# Nanobody variants against a resolvase/invertase-type recombinase

The target is a resolvase/invertase-type recombinase catalytic domain-containing protein from Bacillota.

Target sequence: METSKVFIYCRVLSEEARSLLEYQEDVLREYADILDIEVFAVAREIGSGKHFGSRGMEKLIYYVVNEKVNLIFVYDKTRICIYDELFAEFKMLCDKHDVLIVTMDELKLLYDKNLFLGHDE

Starting nanobody: QVQLQESGGGLVQPGGSLRLSCAASGFTISSRNMYWVRQAPEKGLEWVSHIRSKSGTIYYKDSVKGRFTVSRDNAKNTLYLQMNSLKPEDAAQYYCAKVELLLTGEFTVSFSRGQGTQVTVSS

This is the structural model for those sequences.
Amino acid sequence: METSKVFIYCRVLSEEARSLLEYQEDVLREYADILDIEVFAVAREIGSGKHFGSRGMEKLIYYVVNEKVNLIFVYDKTRICIYDELFAEFKMLCDKHDVLIVTMDELKLLYDKNLFLGHDE
Amino acid sequence: QVQLQESGGGLVQPGGSLRLSCAASGFTISSRNMYWVRQAPEKGLEWVSHIRSKSGTIYYKDSVKGRFTVSRDNAKNTLYLQMNSLKPEDAAQYYCAKVELLLTGEFTVSFSRGQGTQVTVSS
């Protein structure tokens, strides 16, 4: 049985929004726990999302390239990058290494469809 | 290969009790979140309860809380559902299940389950 391992990546624009980093991580960890997915690594950073040169993004890319994880959980794709063209380049890198990027909305859809917590009857 | 086999169902009077068993092979039951779900003819699959592997925390659907108890015997690799104070609305095919992830270019989720065991509650 293949073990799924996730990298949780969280980013906010400024120090004033630091509490939203905790929120992003907490929610994404809960989904990983519900889905029996090992949280292998986490990066939390403050940055603009305009380039891939930040410490947290370099860590993420290292884990992707070295195939240490097969999943990335993010709140939304703009956490990776605010520019669609650069996001597409990151997506292509992930695809090359069989790493899937999953957003919070996609995780919520899976939850609603599968009724994991029994709140929908 | 992963297999789940439910047993212990049967016919019981309202207010009666049954204990369902779920024998697992091909994986260690304590290492996975495990679920009890049921299906009645008029309804689709309905979540009943689950146990989280890491914390051991057990969650129950409100309508069964206080009447049903999940436990597991790790030495026997078996999950149990003790059902007390059974009601006609509890009648269903009961399944134990675990999550399966499908990473085939997209992220999808399904449940691996056994053939089920029938619980019938009749006056």
């Amino acid at each position: 049985m293949e073990t799924s391992k996730v990298f949780i990546y969280c980013r906010v624009l400024s120090e004033e929004a630091r509490s939203l980093l905790e929120y992003q991580e907490d929610v994404l960890r809960e989904y990983a726990d519900i889905l029996d997915i090992e949280v292998f690594a986490v990066a939390r950073e403050i940055g603009s999302g305009k380039h891939f040169g930040s410490r947290g993004m370099e860590k993420l890319i290292y884990y992707v390239v070295n195939e240490k994880v097969n999943l990335i959980f993010v709140y939304d794709k703009t956490r990776i990058c605010i520019y669609d063209e650069l996001f597409a380049e990151f997506k292509m890198l992930c695809d090359k290494h069989d790493v899937l990027i999953v957003t919070m909305d996609e995780l919520k859809l899976l939850y609603d469809k599968n009724l994991f917590l029994g709140h929908d009857e | 290969q992963v297999q789940l086999q439910e047993s212990g169902g049967g016919l019981v009077q309202p207010g009666g009790s049954l204990r369902l068993s779920c024998a697992a092979s091909g994986f260690t039951i304590s290492s996975r979140n495990m679920y009890w779900v049921r299906q009645a003819p008029e309804k689709g699959l309905e979540w009943v309860s689950h146990i989280r592997s890491k914390s051991g925390t057990i969650y129950y659907k409100d309508s069964v809380k206080g009447r049903f108890t999940v436990s597991r015997d790790n030495a026997k690799n078996t999950l149990y559902l003790q059902m007390n104070s059974l009601k006609p609305e509890d009648a269903a095919q009961y399944y134990c299940a675990k999550v399966e992830l499908l990473l085939t270019g997209e992220f999808t989720v399904s449940f691996s389950r056994g053939q089920g065991t029938q619980v019938t509650v009749s006056s």

Nothing here is measured at the bench: the structures and all effects on binding are computed predictions.

## L101->V + V109->M

Both replacements are in the nanobody's CDR3 (numbering is sequential along each chain). L101 rests against target I37, and V109 against target L35 and L110.

The mutant comes out behind the starting design in the prediction, so the start remains the parent. No reliable bound arrangement emerges. Valine may be too short at 101 or methionine too long at 109, but the two effects cannot be separated.

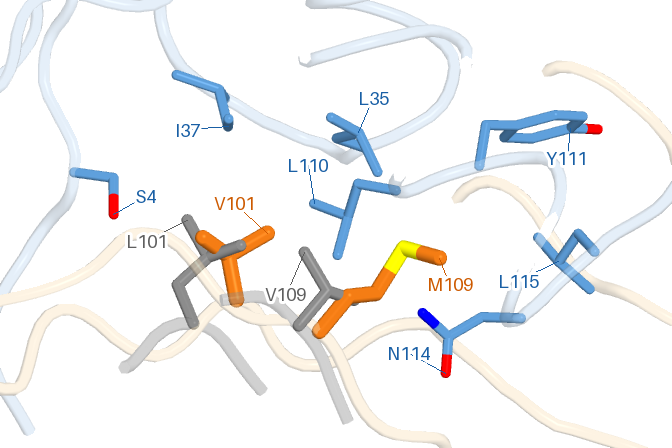
L101->V + V109->M near target L35, I37 and L110, with old side chains gray, new ones orange and target residues blue. These views use one predicted model apiece and draw its polar contacts as dashes; the text counts only contacts that most of the models share.

## I29->V + F111->L

I29 in CDR1 has no lasting contact with the target, while F111 in CDR3 lies against target N114 and F116.

The prediction puts this pair ahead, and it becomes the parent. V29 stays out of contact, and L111 now meets target L115. Framework W47 picks up target H119, while binder F107 loses target L107. Leucine may fit the end of this target helix better than a rigid ring, though an indirect contribution from V29 is possible.

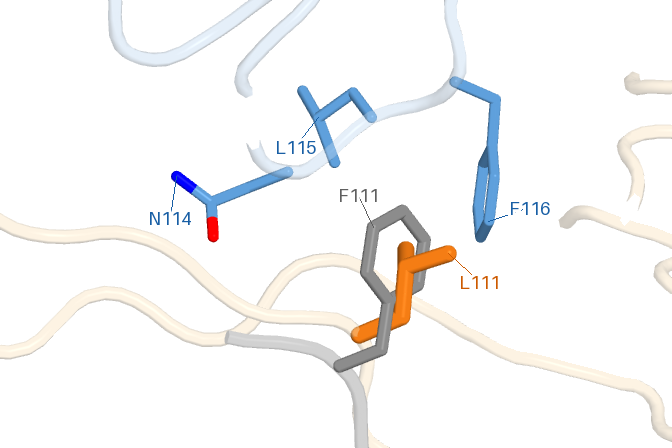
F111->L beside target N114, L115 and F116.

## R32->K + L103->Q

In the parent, R32 in CDR1 only grazes target D36, and L103 in CDR3 leans on target L100, in a strand.

This mutant comes out ahead in the prediction, and both replacements carry forward. K32 settles against D36. Q103 keeps the L100 contact, adds target N70 and L71, and hydrogen-bonds to the N70 backbone. Binder V109 also gains a backbone hydrogen bond to target N114. Glutamine plausibly suits a spot where hydrophobic side chains border available backbone, but either replacement could supply the gain.

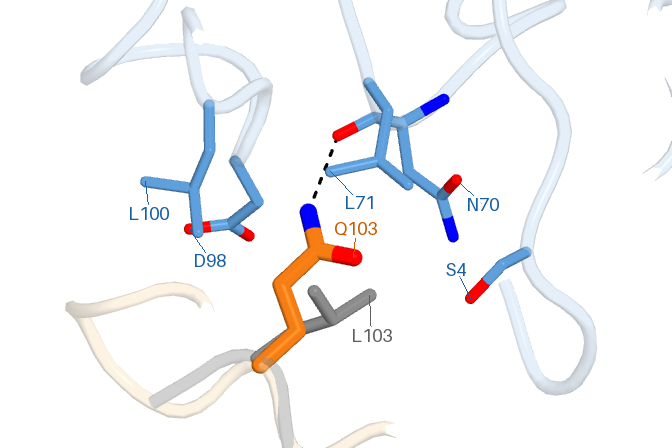
L103->Q among target N70, L71, D98 and L100.

## F107->L

Binder F107, in CDR3, covers a hydrophobic patch formed by target L35, I37, L71, V102 and L110.

Leucine moves the design ahead in the prediction and joins the parent. Of that patch it retains only L110, and binder Q103 loses target L71, so the contacts do not explain the improvement. Perhaps the smaller side chain lets the loop sit with less strain.

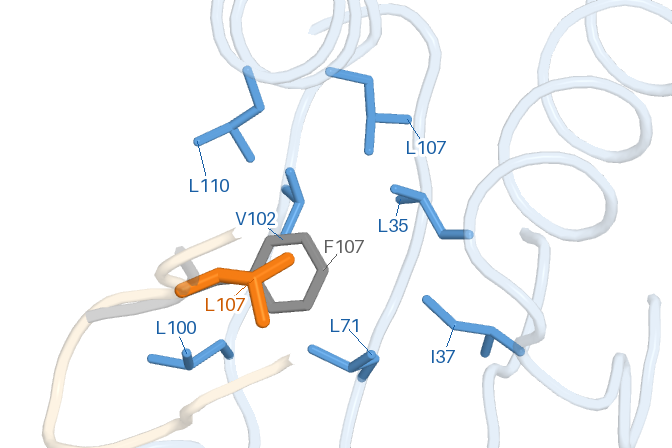
F107->L with target L35, I37, L71, V102 and L110.

## Y35->A + L101->F

Binder Y35 in CDR1 brushes target I34, and L101 in CDR3 sits against target I37.

In the prediction, the double mutant falls far behind the parent, with no dependable placement on the target. Alanine could leave a cavity, or phenylalanine could crowd I37; this pair alone cannot say which.

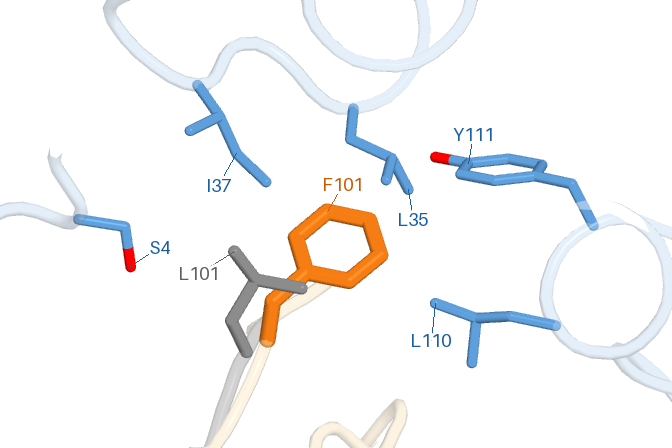
The L101->F replacement of this pair, near target L35, I37 and L110.

## L101->F

Here binder Y35 stays, and only the CDR3 leucine touching target I37 changes.

This mutant also lands far behind in the prediction, again without a trustworthy complex. Phenylalanine at 101 is therefore enough to cause a large loss, probably because the ring does not fit beside I37. The effect of Y35->A alone remains unknown.

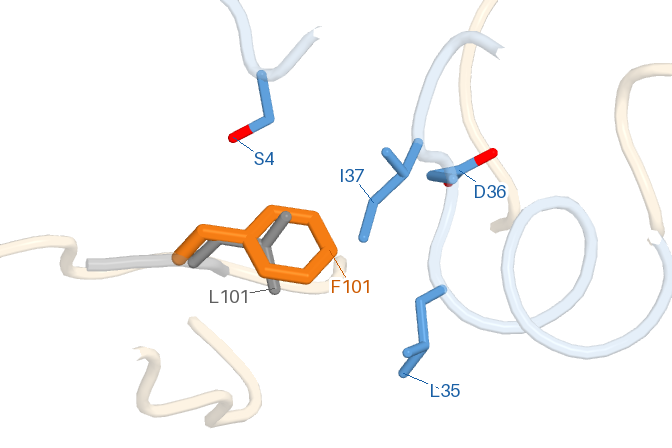
L101->F beside target S4, L35, D36 and I37.

## N33->V + R52->T

Binder N33 in CDR1 hydrogen-bonds to target D36 and to the backbone of target D33 and I34. R52 in CDR2 forms salt bridges with target E30, D33 and E121.

The parent stays far ahead in the prediction. The mutant's placement is too uncertain to read contacts from. Valine has no side-chain hydrogen-bonding groups, and threonine lacks arginine's charge and reach, so the loss of either polar network could be responsible.

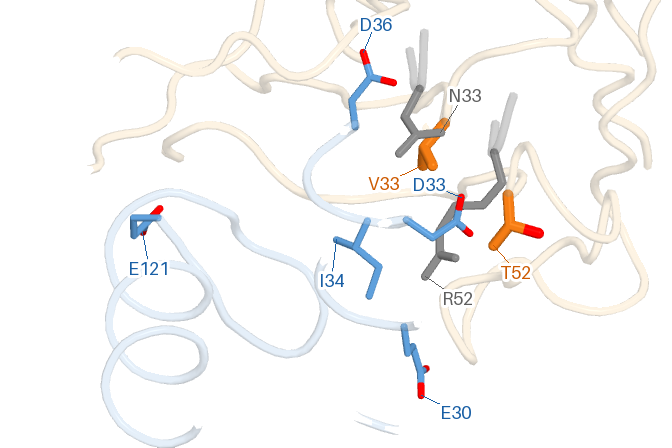
N33->V + R52->T with target E30, D33, I34, D36 and E121.

## S31->Y + L101->R

S31 in CDR1 makes only glancing contact with target D36, while L101 in CDR3 meets target I37.

Together these replacements come out far behind in the prediction and yield no convincing bound structure. A long, charged arginine is probably a poor partner for isoleucine, although the added bulk at 31 may also matter.

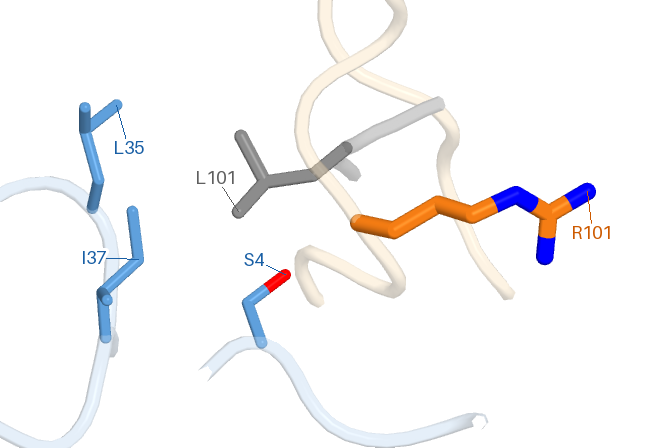
L101->R near target S4, L35 and I37.

## H50->Y

H50 in CDR2 lies against target E121 and hydrogen-bonds to it.

Tyrosine leaves the design far behind the parent in the prediction. Y50 contacts target L117 instead, binder W47 gains target F116, and binder R52 loses its salt bridge to E121. The larger ring seems to displace this terminal glutamate, and the new packing apparently fails to compensate.

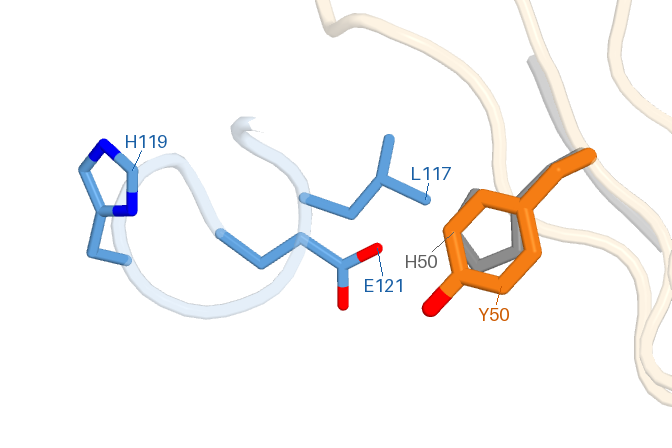
H50->Y with target L117, H119 and E121.

## R52->N + Y59->R

Both positions are in CDR2: R52 pairs with target E30, D33 and E121, and Y59 rests on E121.

The prediction places this mutant far behind. N52 manages a hydrogen bond to D33, and R59 hardly reaches target D120. Binder K32 and N33 lose some of their hold on target D36, and N33 loses its bond to the target I34 backbone. Binder Y35 bonds there instead, and W47 gains target F116. A positive charge at 59 apparently cannot stand in for one at 52, though neither replacement is isolated.

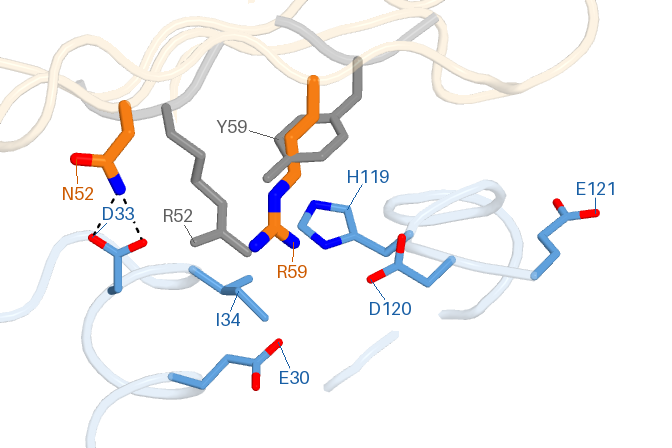
R52->N + Y59->R near target E30, D33, D120 and E121.

## V99->P

Binder V99, in CDR3, nestles against target L35 and L115.

With proline, the mutant trails far behind in the prediction. P99 only skims target I34 and D36, while binder K54 gains target D33 and binder Q103 regains target L71. Proline removes a backbone NH and restricts the chain's geometry, so it may distort CDR3, which could matter more than the lost packing.

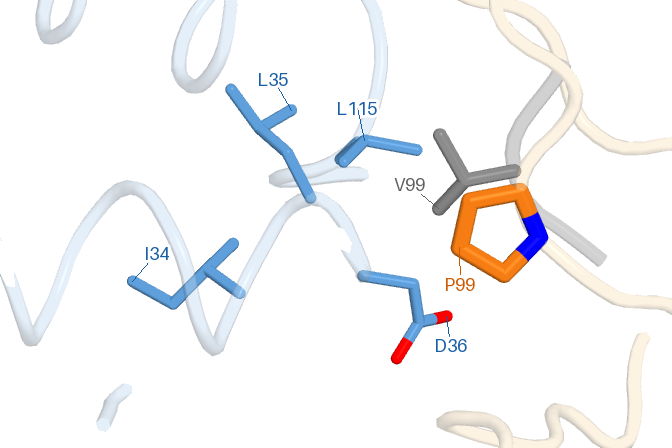
V99->P among target I34, L35, D36 and L115.

## R52->Y

This replacement changes only the CDR2 arginine that bridges to target E30, D33 and E121.

It comes out far behind the parent in the prediction. Y52 makes marginal contact with target I34 and H119, and binder W47 loses H119. With the salt bridges gone, the likely lesson is that this acidic cluster needs a positive charge, for which size is no substitute.

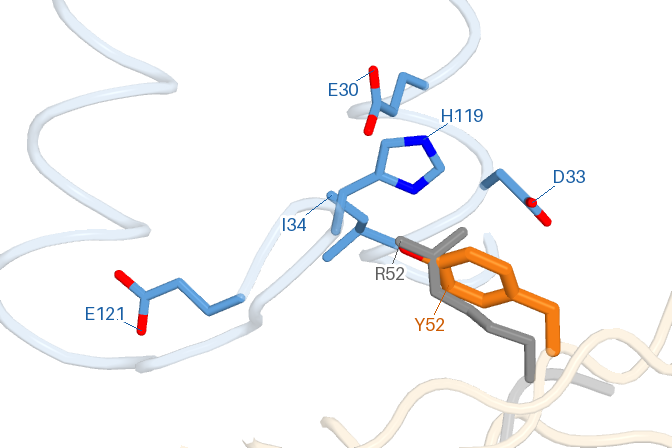
R52->Y with target E30, D33, I34, H119 and E121.

## Q103->M

In the parent, Q103 in CDR3 hydrogen-bonds to the backbone of target N70 and D98 and touches target N70 and L100.

Mutant and parent are about level in the prediction, and the parent is kept. M103 lies against target N70, L71 and L100 without those hydrogen bonds. Extra hydrophobic contact from a similarly long side chain may offset their loss.

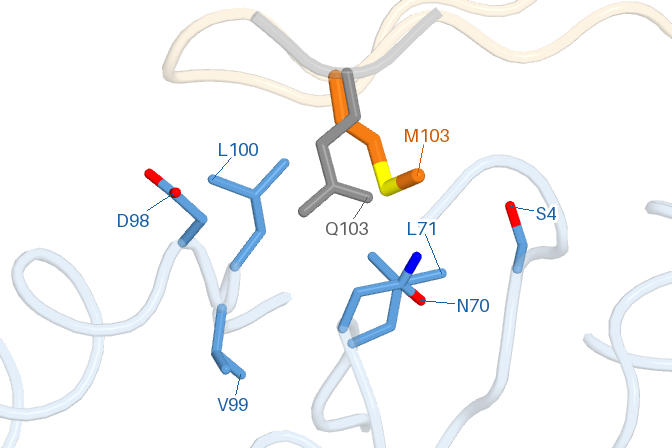
Q103->M beside target N70, L71, D98 and L100.

## R52->N + L101->Y

R52 in CDR2 engages target E30, D33 and E121, and L101 in CDR3 contacts target I37.

The combination ends up far behind in the prediction, with no credible binding geometry. Lost charge at 52 and an aromatic ring at 101 both resemble earlier unfavorable changes, so both may contribute.

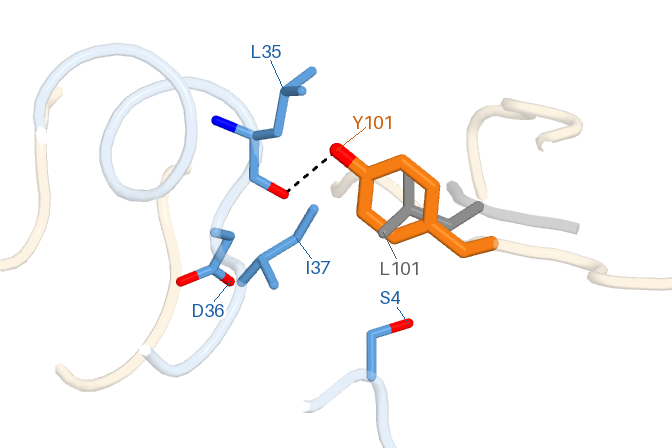
L101->Y near target S4, L35, D36 and I37.

## V99->S + Q103->V

Within CDR3, binder V99 touches target L35 and L115. Q103 bonds to the backbone of target N70 and D98 and leans on target L100.

The prediction shows roughly a tie, so the parent stays. S99 is only just in reach of target L35 and D36, while V103 meets target L71 and L100. The nanobody shifts: its Y35 gains target L117, and W47 trades packing against L117 for target F116 and G118. Binder K32 loses its packing with D36, and N33 loses a hydrogen bond to it. The new contacts may balance the losses. Tolerance of serine here also suggests that proline's problem lies in the backbone.

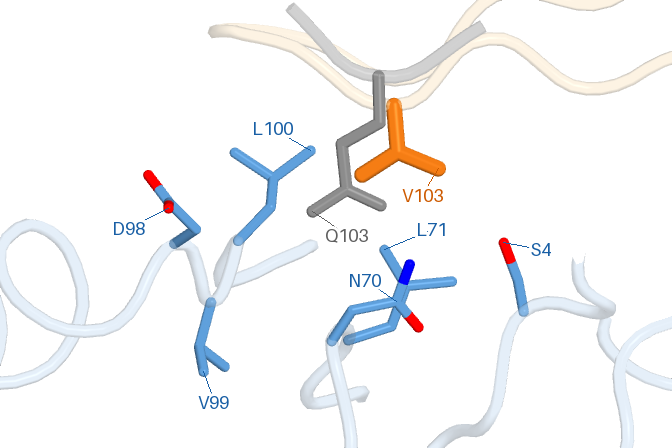
Q103->V among target N70, L71, D98 and L100.

## I29->V + R32->K + L103->Q + F107->L + F111->L

The best design overall carries these replacements. It comes out far ahead of the start in the prediction, with a confidently modelled interface.

Final nanobody: QVQLQESGGGLVQPGGSLRLSCAASGFTVSSKNMYWVRQAPEKGLEWVSHIRSKSGTIYYKDSVKGRFTVSRDNAKNTLYLQMNSLKPEDAAQYYCAKVELLQTGELTVSLSRGQGTQVTVSS

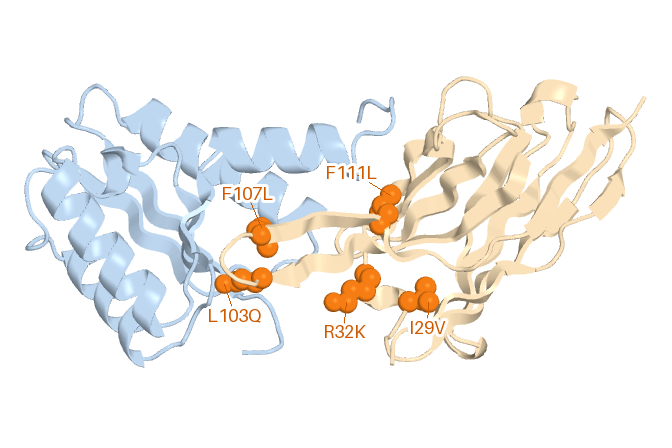
The whole final complex, with the target pale blue, the binder pale orange and side chains that differ from the start as orange spheres.

Against this target, the predictions favor a binder that pairs a polar network with modestly sized hydrophobic side chains. Target E30, D33 and E121 call for arginine at binder position 52, with histidine at 50 holding E121. Asparagine at binder 33 supplies hydrogen bonds around target D36, though its importance is not isolated.

In CDR3, the predictions favor leucine over phenylalanine at 101 and 107. Leucine at 111 and lysine at 32 in CDR1 each belong to a favored pair, and valine at 109 sits against target L35 and L110. Position 103 is more permissive, accepting glutamine, methionine or, alongside S99, valine.

The changes to avoid are removing the charge at 52, tyrosine at 50, proline at 99, and phenylalanine or probably any other bulky side chain at 101.